The target is the bacterial cell division protein ZapA.

Target sequence: MKHISYSFSDSDIEVILFTLTVFPSLELEETEAQAAINLQCCRSAGEKLIKRRTDIAPNEFRVIYASLHAAQLINQGELETDTETKKKCTGYLFTINKLVSIFDKQMS

Starting nanobody, numbered sequentially along the chain: QVQLVESGGGLVQAGGSLRLSCAASGFTVSSYVMRWYRQAPGKEREWVAAINGNGGFIYYADSVKGRFTISRDNAKNTVYLQMNSLKPEDTAVYYCNVGIPESDSSLEHYWGQGTQVTVSA

In silico complex, binder last:
Amino acid sequence: MKHISYSFSDSDIEVILFTLTVFPSLELEETEAQAAINLQCCRSAGEKLIKRRTDIAPNEFRVIYASLHAAQLINQGELETDTETKKKCTGYLFTINKLVSIFDKQMS
Amino acid sequence: QVQLVESGGGLVQAGGSLRLSCAASGFTVSSYVMRWYRQAPGKEREWVAAINGNGGFIYYADSVKGRFTISRDNAKNTVYLQMNSLKPEDTAVYYCNVGIPESDSSLEHYWGQGTQVTVSA
């Protein structure tokens, strides 16, 4: 299984934790079943990150990556969201871009 | 300008309950991850619970799951920790915490003064 080797800083973790709450709110999934699976993965990934665990599962990495990419699209004006969320995404712009780049390299 | 003020600590017998409050100012509690930590004498500060987002993402340390409940009241800009079935090992100073960006890639953590919880056998 693919395991990301990057060591997340406190700042990285805070940004990821934020994006994990944004992704489910965008309701991008085609089915209720897939949305429920992704939400559970976001919650599980968040728990591991808060506890500083390194045993992130492949499905958890997938939702972290998707969440960061969705936040990047929000910053680019490609996805709609509420004003408070957009402001926060903009505040994390460089960290979001850095982390997406790291995931692009590790998942390619 | 960012301030966190904990209250609600005290002395309680094992099996008892307390509700801690963290009154926040200078930021909106629903916009950031709010955390409770605790520190017993001679020990490192230990994470206890977190609430993230609009009330959807709540996490607990294994040692407090099922006994403690984190919540918040957005109208009062206040985070709570309801502590039930207290044990002597829960004795500590409890701290409220928030991480707020100072710049794009920099995160500043703010702490309250703490509130003492003492659980007697």
């Amino acid at each position: 299984m693919k395991h990301i080797s990057y060591s997340f800083s406190d700042s990285d973790i805070e940004v990821i934790l934020f994006t994990l709450t944004v992704f489910p709110s965008l309701e991008l999934e085609e089915t209720e079943a897939q949305a429920a699976i992704n939400l559970q993965c976001c919650r599980s990934a968040g728990e591991k990150l808060i506890k500083r665990r390194t045993d992130i599962a492949p499905n958890e990495f997938r939702v972290i990556y998707a969440s960061l990419h969705a936040a990047q699209l929000i910053n680019q004006g490609e996805l709609e969201t509420d004003t408070e969320t957009k402001k926060k995404c903009t505040g994390y712009l460089f960290t979001i871009n850095k982390l997406v780049s790291i995931f692009d390299k590790q998942m390619s | 300008q960012v301030q966190l003020v904990e209250s609600g600590g005290g002395l309680v017998q094992a099996g008892g309950s307390l509700r801690l409050s963290c009154a926040a100012s200078g930021f909106t509690v629903s916009s950031y991850v709010m955390r409770w930590y605790r520190q017993a004498p001679g020990k490192e500060r230990e994470w206890v619970a977190a609430i993230n987002g609009n009330g959807g993402f709540i996490y607990y340390a294994d040692s407090v799951k099922g006994r403690f409940t984190i919540s918040r009241d957005n109208a009062k800009n206040t985070v709570y920790l309801q502590m039930n079935s207290l044990k002597p090992e829960d004795t500590a100073v409890y701290y409220c915490n928030v991480g707020i960006p100072e710049s794009d890639s920099s995160l500043e953590h703010y702490w309250g003064q703490g509130t003492q919880v003492t659980v007697s056998a």

All structures and outcomes here are computed rather than measured, with effects on binding predicted by scoring modelled interfaces.

## Mutant 1: V33S and Y59F

Problem: What happens when the binder takes V33S in CDR1 and Y59F in CDR2?

Solution: Predicted affinity decreases sharply, and the model finds no reliable pose. In the parent sequence, the best design so far, Val33 rests against target Leu17. Binder Tyr59 lies along target Arg43, Gly46, Glu47 and Ile50 and hydrogen-bonds to the Arg43 backbone. Phenylalanine lacks the hydroxyl for that bond and serine offers less nonpolar surface, so either replacement could be responsible.

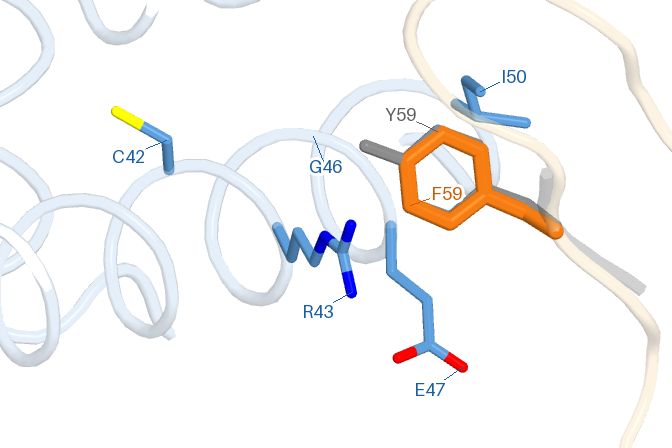
Y59F is shown with the old side chain in gray, the new one in orange, and target residues including Arg43, Glu47 and Ile50 in blue. Each close-up shows one of several predicted models, with close polar atoms joined by dashes; the text follows the consensus of the predictions, so the two can differ.

## Mutant 2: R35T and S105R

Problem: How does the binder fare with R35T in CDR1 and S105R in CDR3?

Solution: It ranks far lower and cannot be placed with confidence. Threonine cannot replace the salt bridge from binder Arg35 to target Glu14. Binder Ser105 only grazes target Ser11 and Thr95, and a bulky arginine may fit poorly there, but the two effects cannot be separated.

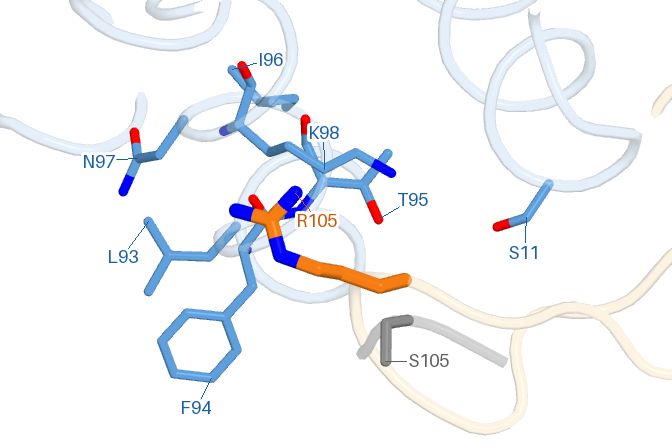
S105R is overlaid on the parent's pose near target Ser11, Phe94 and Thr95.

## Mutant 3: F57L and Y59H

Problem: What follows from changing two CDR2 aromatics with F57L and Y59H?

Solution: The pair is predicted to impair binding severely, leaving no convincing complex. Binder Phe57 normally nestles among target Leu20, Thr21, Leu39, Cys42 and Arg43. Leucine may cover that patch less well, while histidine may fall short of the backbone that binder Tyr59 reaches.

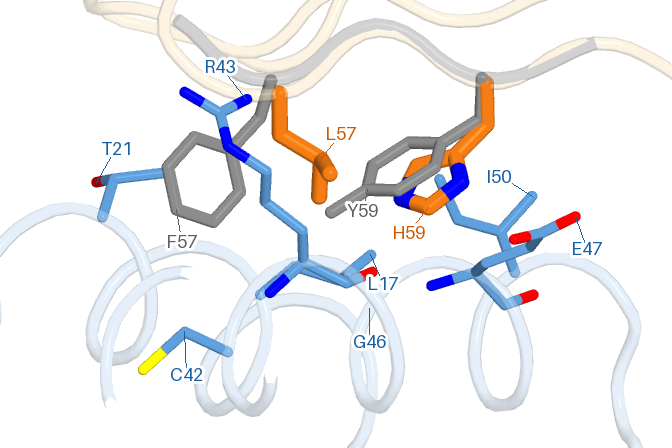
F57L and Y59H are laid onto the parent's pose beside target Thr21, Arg43 and Ile50.

## Mutant 4: Y59S

Problem: What does Y59S do on its own?

Solution: This mutant is far inferior by the score, and its pose is uncertain. Serine keeps a hydroxyl but loses the ring that lies along the target helix from Arg43 to Ile50. A hydroxyl on so short a side chain is apparently not enough.

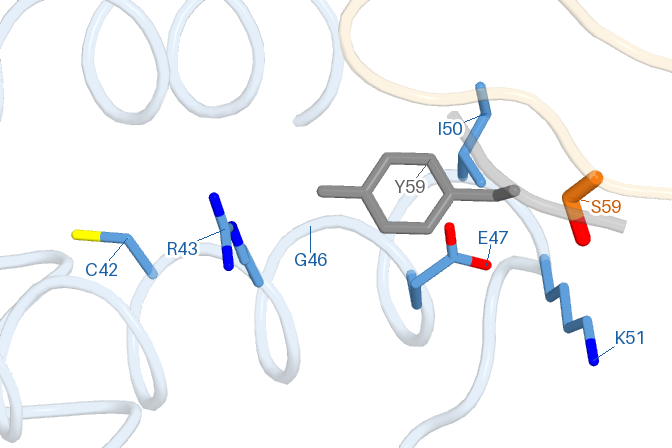
Y59S appears with target Arg43, Gly46, Glu47 and Ile50.

## Mutant 5: D104A

Problem: How does the binder respond to D104A in CDR3?

Solution: By the model it is much less likely to bind, and no dependable pose emerges. Binder Asp104 sits against target Phe94 and hydrogen-bonds to that residue's backbone, while its own backbone bonds to target Thr95. Alanine removes the carboxylate, which plausibly helps anchor the loop.

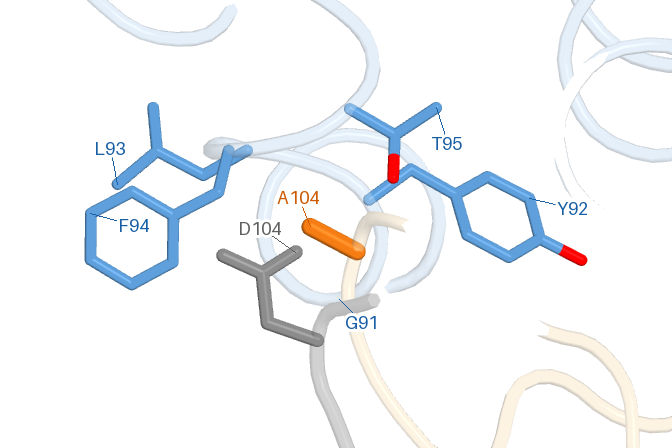
D104A is superimposed on the parent's pose near target Tyr92, Phe94 and Thr95.

## Mutant 6: S31K and F57Q

Problem: Where do S31K in CDR1 and F57Q in CDR2 leave the design?

Solution: It ranks far below the parent sequence, with no trustworthy placement. Binder Ser31 bonds to target Lys88 through its backbone, so lysine could keep the bond but would bring like charges together. Glutamine at binder position 57 puts a polar amide in a largely nonpolar patch. Either could hurt.

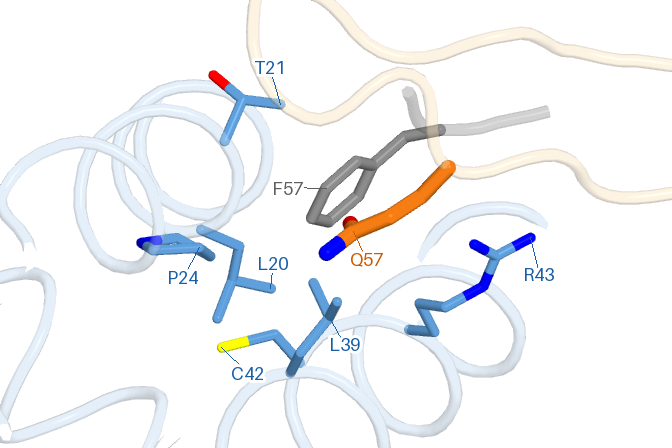
F57Q is shown among target Leu20, Thr21, Leu39 and Arg43.

## Mutant 7: Y59Q and P101I

Problem: What is the effect of pairing Y59Q in CDR2 with P101I in CDR3?

Solution: Predicted affinity falls steeply, and the model cannot settle on a complex. The binder gives up both the Tyr59 ring and the rigid Pro101, which leans on target Tyr92. With both changed, the result says little about isoleucine itself.

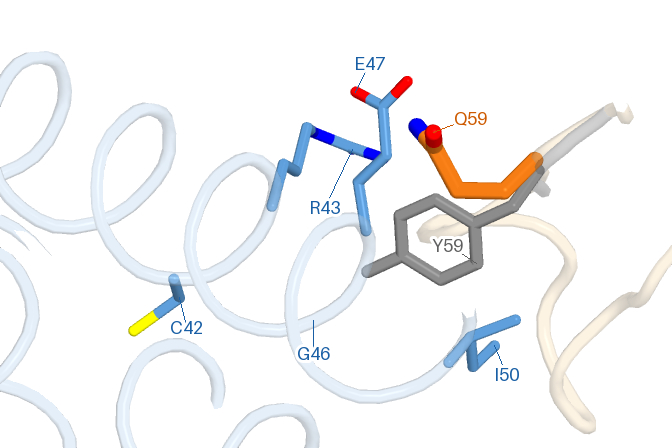
Y59Q is overlaid on the parent's pose beside target Arg43, Glu47 and Ile50.

## Mutant 8: G56E and D104M

Problem: Do G56E in CDR2 and D104M in CDR3 help or hurt?

Solution: They are predicted to impair binding greatly, and the pose is unreliable. Methionine cannot reproduce the hydrogen bond from binder Asp104 to the target Phe94 backbone. Binder Gly56 only brushes target Arg43, and although glutamate might attract that arginine, it could also restrict the loop's shape.

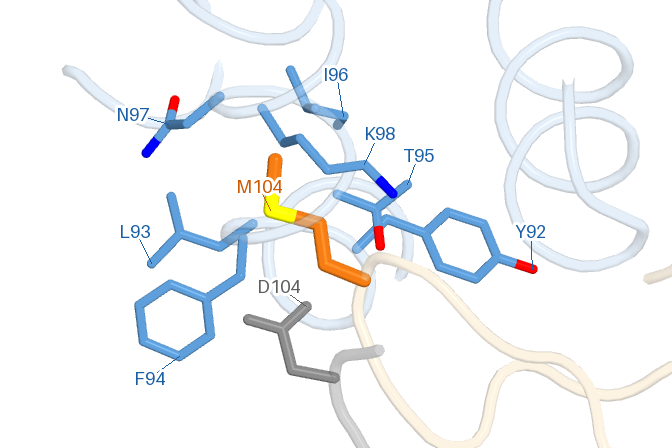
D104M is placed on the parent's pose near target Phe94, Thr95 and Lys98.

## Mutant 9: F57W

Problem: How does a larger ring, F57W, suit CDR2?

Solution: The mutant ranks far lower. Tryptophan keeps the target contacts of phenylalanine and also reaches target Pro24, but binder Tyr59 loses its hydrogen bond to the target Arg43 backbone. The extra bulk may shift the loop, gaining surface at the expense of a neighbour's bond.

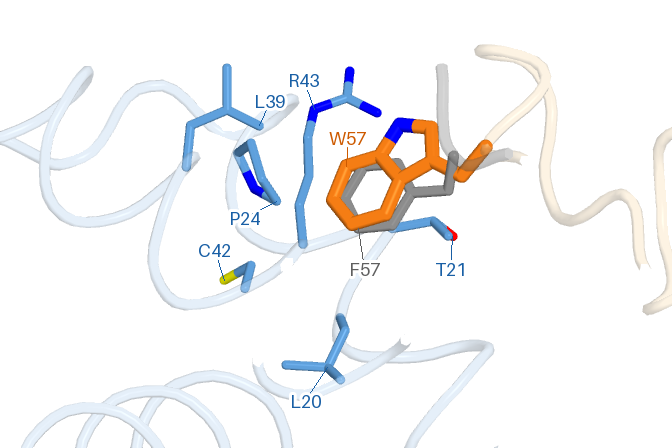
F57W is drawn with target Leu20, Thr21, Pro24, Leu39 and Arg43.

## Mutant 10: Y59N

Problem: What happens with a small amide, Y59N?

Solution: Binding becomes much less likely by the model, which offers no credible pose. Asparagine can form hydrogen bonds, but it probably lacks the length to reach the target Arg43 backbone and the flat surface to cover target Gly46 and Ile50.

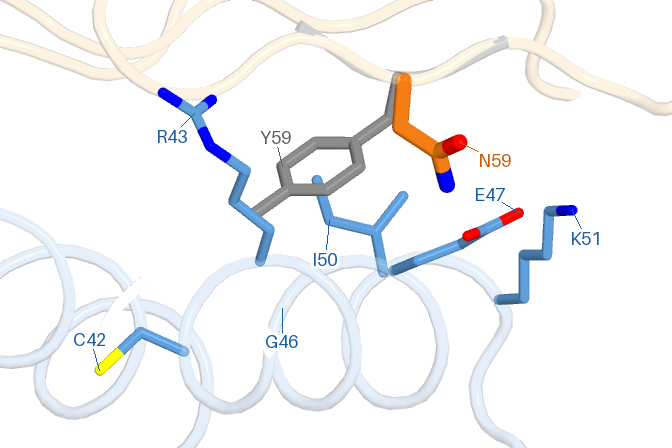
Y59N is laid onto the parent's pose by target Arg43, Gly46 and Ile50.

## Mutant 11: Y59Q

Problem: How does the longer amide, Y59Q, perform alone?

Solution: It is far inferior by the score, again without a well-defined complex. This replacement is therefore enough to cause a drop like that of mutant 7. A flexible polar chain seems a poor substitute for a rigid ring against the target helix.

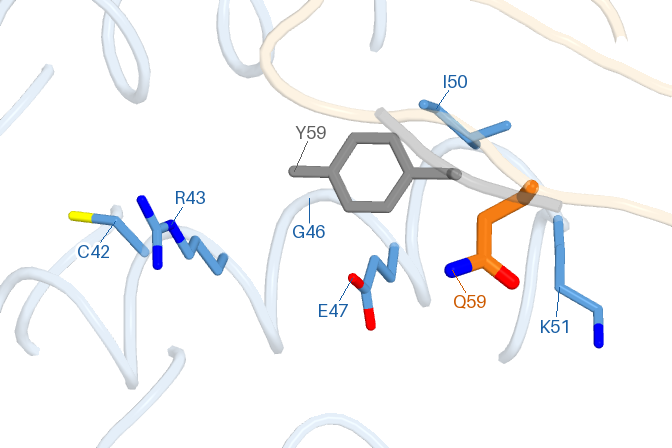
Y59Q is shown beside target Arg43, Glu47, Ile50 and Lys51.

## Mutant 12: V33T and P101G

Problem: What comes of V33T in CDR1 with P101G in CDR3?

Solution: Predicted affinity decreases. Binder Thr33 only skims target Glu14, Leu17 and Ile50, and binder Gly101 hardly reaches target Tyr92. The hydrogen bonds from binder Tyr59 to target Arg43 and from the binder Asp104 backbone to target Thr95 also disappear. Weaker nonpolar contact at either site may loosen the wider interface.

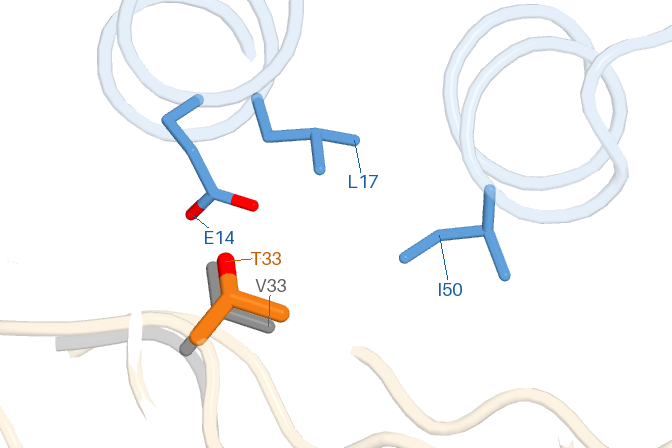
V33T appears with target Glu14, Leu17 and Ile50.

## Mutant 13: F57L

Problem: What does F57L do when binder Tyr59 stays in place?

Solution: It ranks far lower, and the model cannot position it reliably. Mutant 3 thus did not need its histidine to fare badly. Hydrophobicity alone seems insufficient at binder position 57, where a flat, six-membered ring may fit better beside target Arg43. The parent sequence is still the starting design.

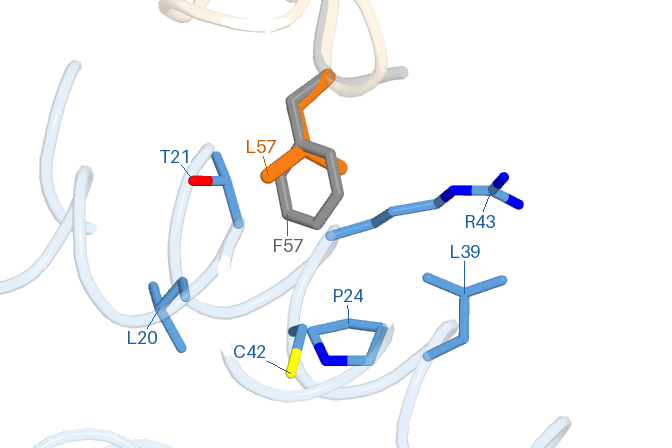
F57L is drawn among target Leu20, Thr21, Leu39 and Arg43.

## Mutant 14: N52L and G55D

Problem: How do N52L and G55D, both in CDR2, affect the design?

Solution: Predicted affinity increases greatly, and both replacements enter the parent sequence. Binder Asn52 hydrogen-bonds to the target Leu17 backbone, whereas Leu52 presses against target Leu17 and Thr21. Binder Asp55 makes no consistent contact, and the binder Asp104 backbone loses its bond to target Thr95. Burying nonpolar surface plausibly outweighs the lost bonds, though neither replacement is tested alone.

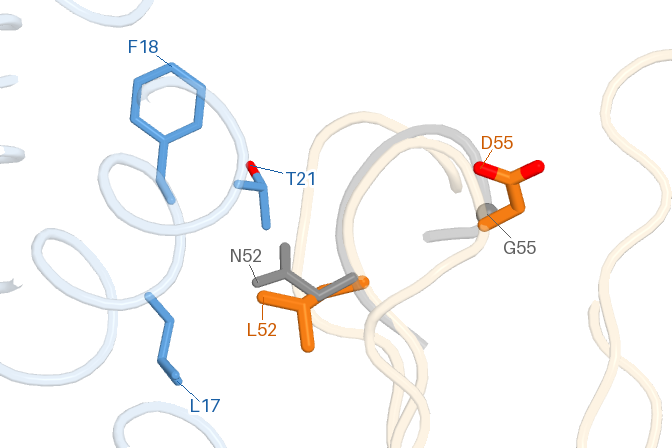
N52L and G55D are shown with target Leu17, Phe18 and Thr21.

## Mutant 15: F57Y and G99A

Problem: What do F57Y in CDR2 and G99A in CDR3 do to this new parent sequence?

Solution: They are predicted to improve binding, and both are carried forward. Binder Ala99 sits against target Glu14, which glycine scarcely reaches. Binder Tyr57 retains only target Arg43 from the phenylalanine's patch, but target Thr21 gains a hydrogen bond from binder Asn54 and contact with binder Asp55.

In exchange, binder Val33 leaves target Leu17, the binder Gly56 backbone loses a bond to target Arg43, and binder Asp62 approaches the like-charged target Glu47. The net gain may reflect a resettled CDR2, the added methyl at position 99, or both.

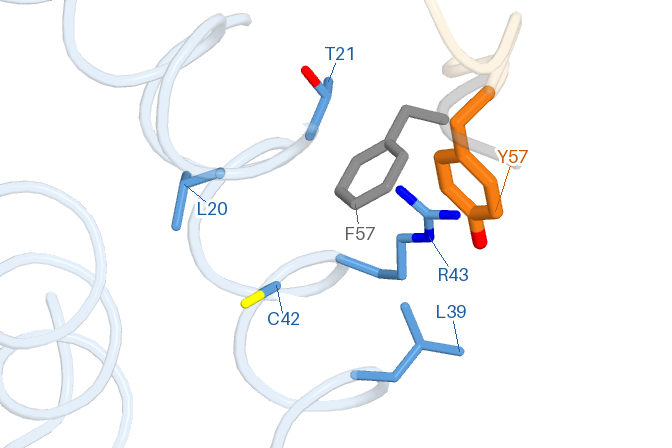
F57Y appears with target Leu20, Thr21, Leu39, Cys42 and Arg43.

## Mutant 16: P101L

Problem: What is the result of P101L in CDR3?

Solution: The mutant ranks higher and becomes the parent sequence. Leucine rests on target Tyr92 just as proline does, so that contact alone does not explain the gain. Elsewhere, binder Val33 returns to target Leu17, and binder Asp62 is no longer close to target Glu47. A larger, less constrained nonpolar residue may let the binder seat more comfortably.

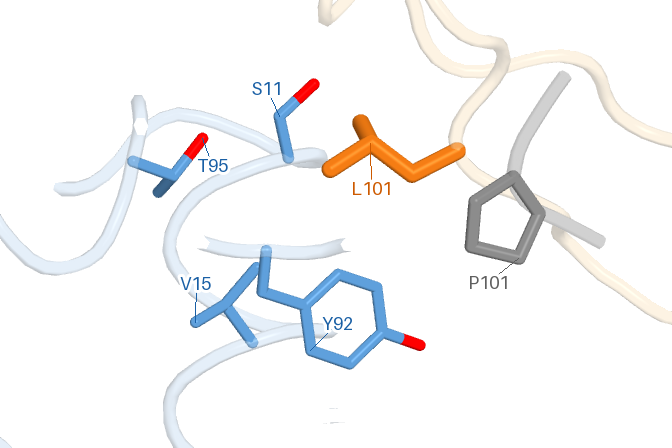
P101L is drawn with target Ser11, Val15, Tyr92 and Thr95.

## What the predictions favor

The best design overall is mutant 16, which carries N52L, G55D, F57Y, G99A and P101L. It ranks far above the start, and its interface is predicted with confidence.

Final sequence: QVQLVESGGGLVQAGGSLRLSCAASGFTVSSYVMRWYRQAPGKEREWVAAILGNDGYIYYADSVKGRFTISRDNAKNTVYLQMNSLKPEDTAVYYCNVAILESDSSLEHYWGQGTQVTVSA

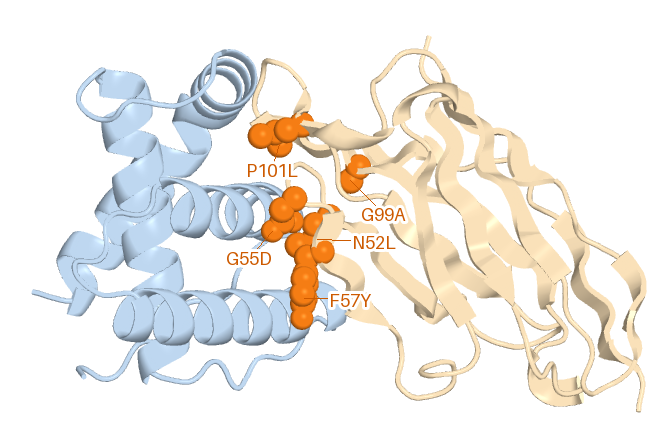
The final complex shows the target in pale blue and the binder in pale orange, with side chains that differ from the start as orange spheres.

Against ZapA, the predictions favor a CDR2 with tyrosine at position 59, lying along the target helix and bonding to the Arg43 backbone. Binder position 57 suits phenylalanine or, in the later background, tyrosine. The best design also sets Leu52 against target Leu17 and Thr21, bonds Asn54 to target Thr21, and has Asp55 in a salt bridge with target Arg43.

Elsewhere, the favored binder has nonpolar side chains, with Val33 on target Leu17, Ala99 on target Glu14 and Leu101 on target Tyr92. It keeps Arg35 paired with target Glu14. Binder Trp47, Asp62, Lys65 and Leu107 also meet the target, but their importance is untested.

The predictions argue against small or flexible polar residues at binder position 59, leucine or tryptophan at 57, and weakening the nonpolar contacts at 33 and 101 together. Removing binder Asp104 is also costly in the starting design, although it is not among the final interface contacts.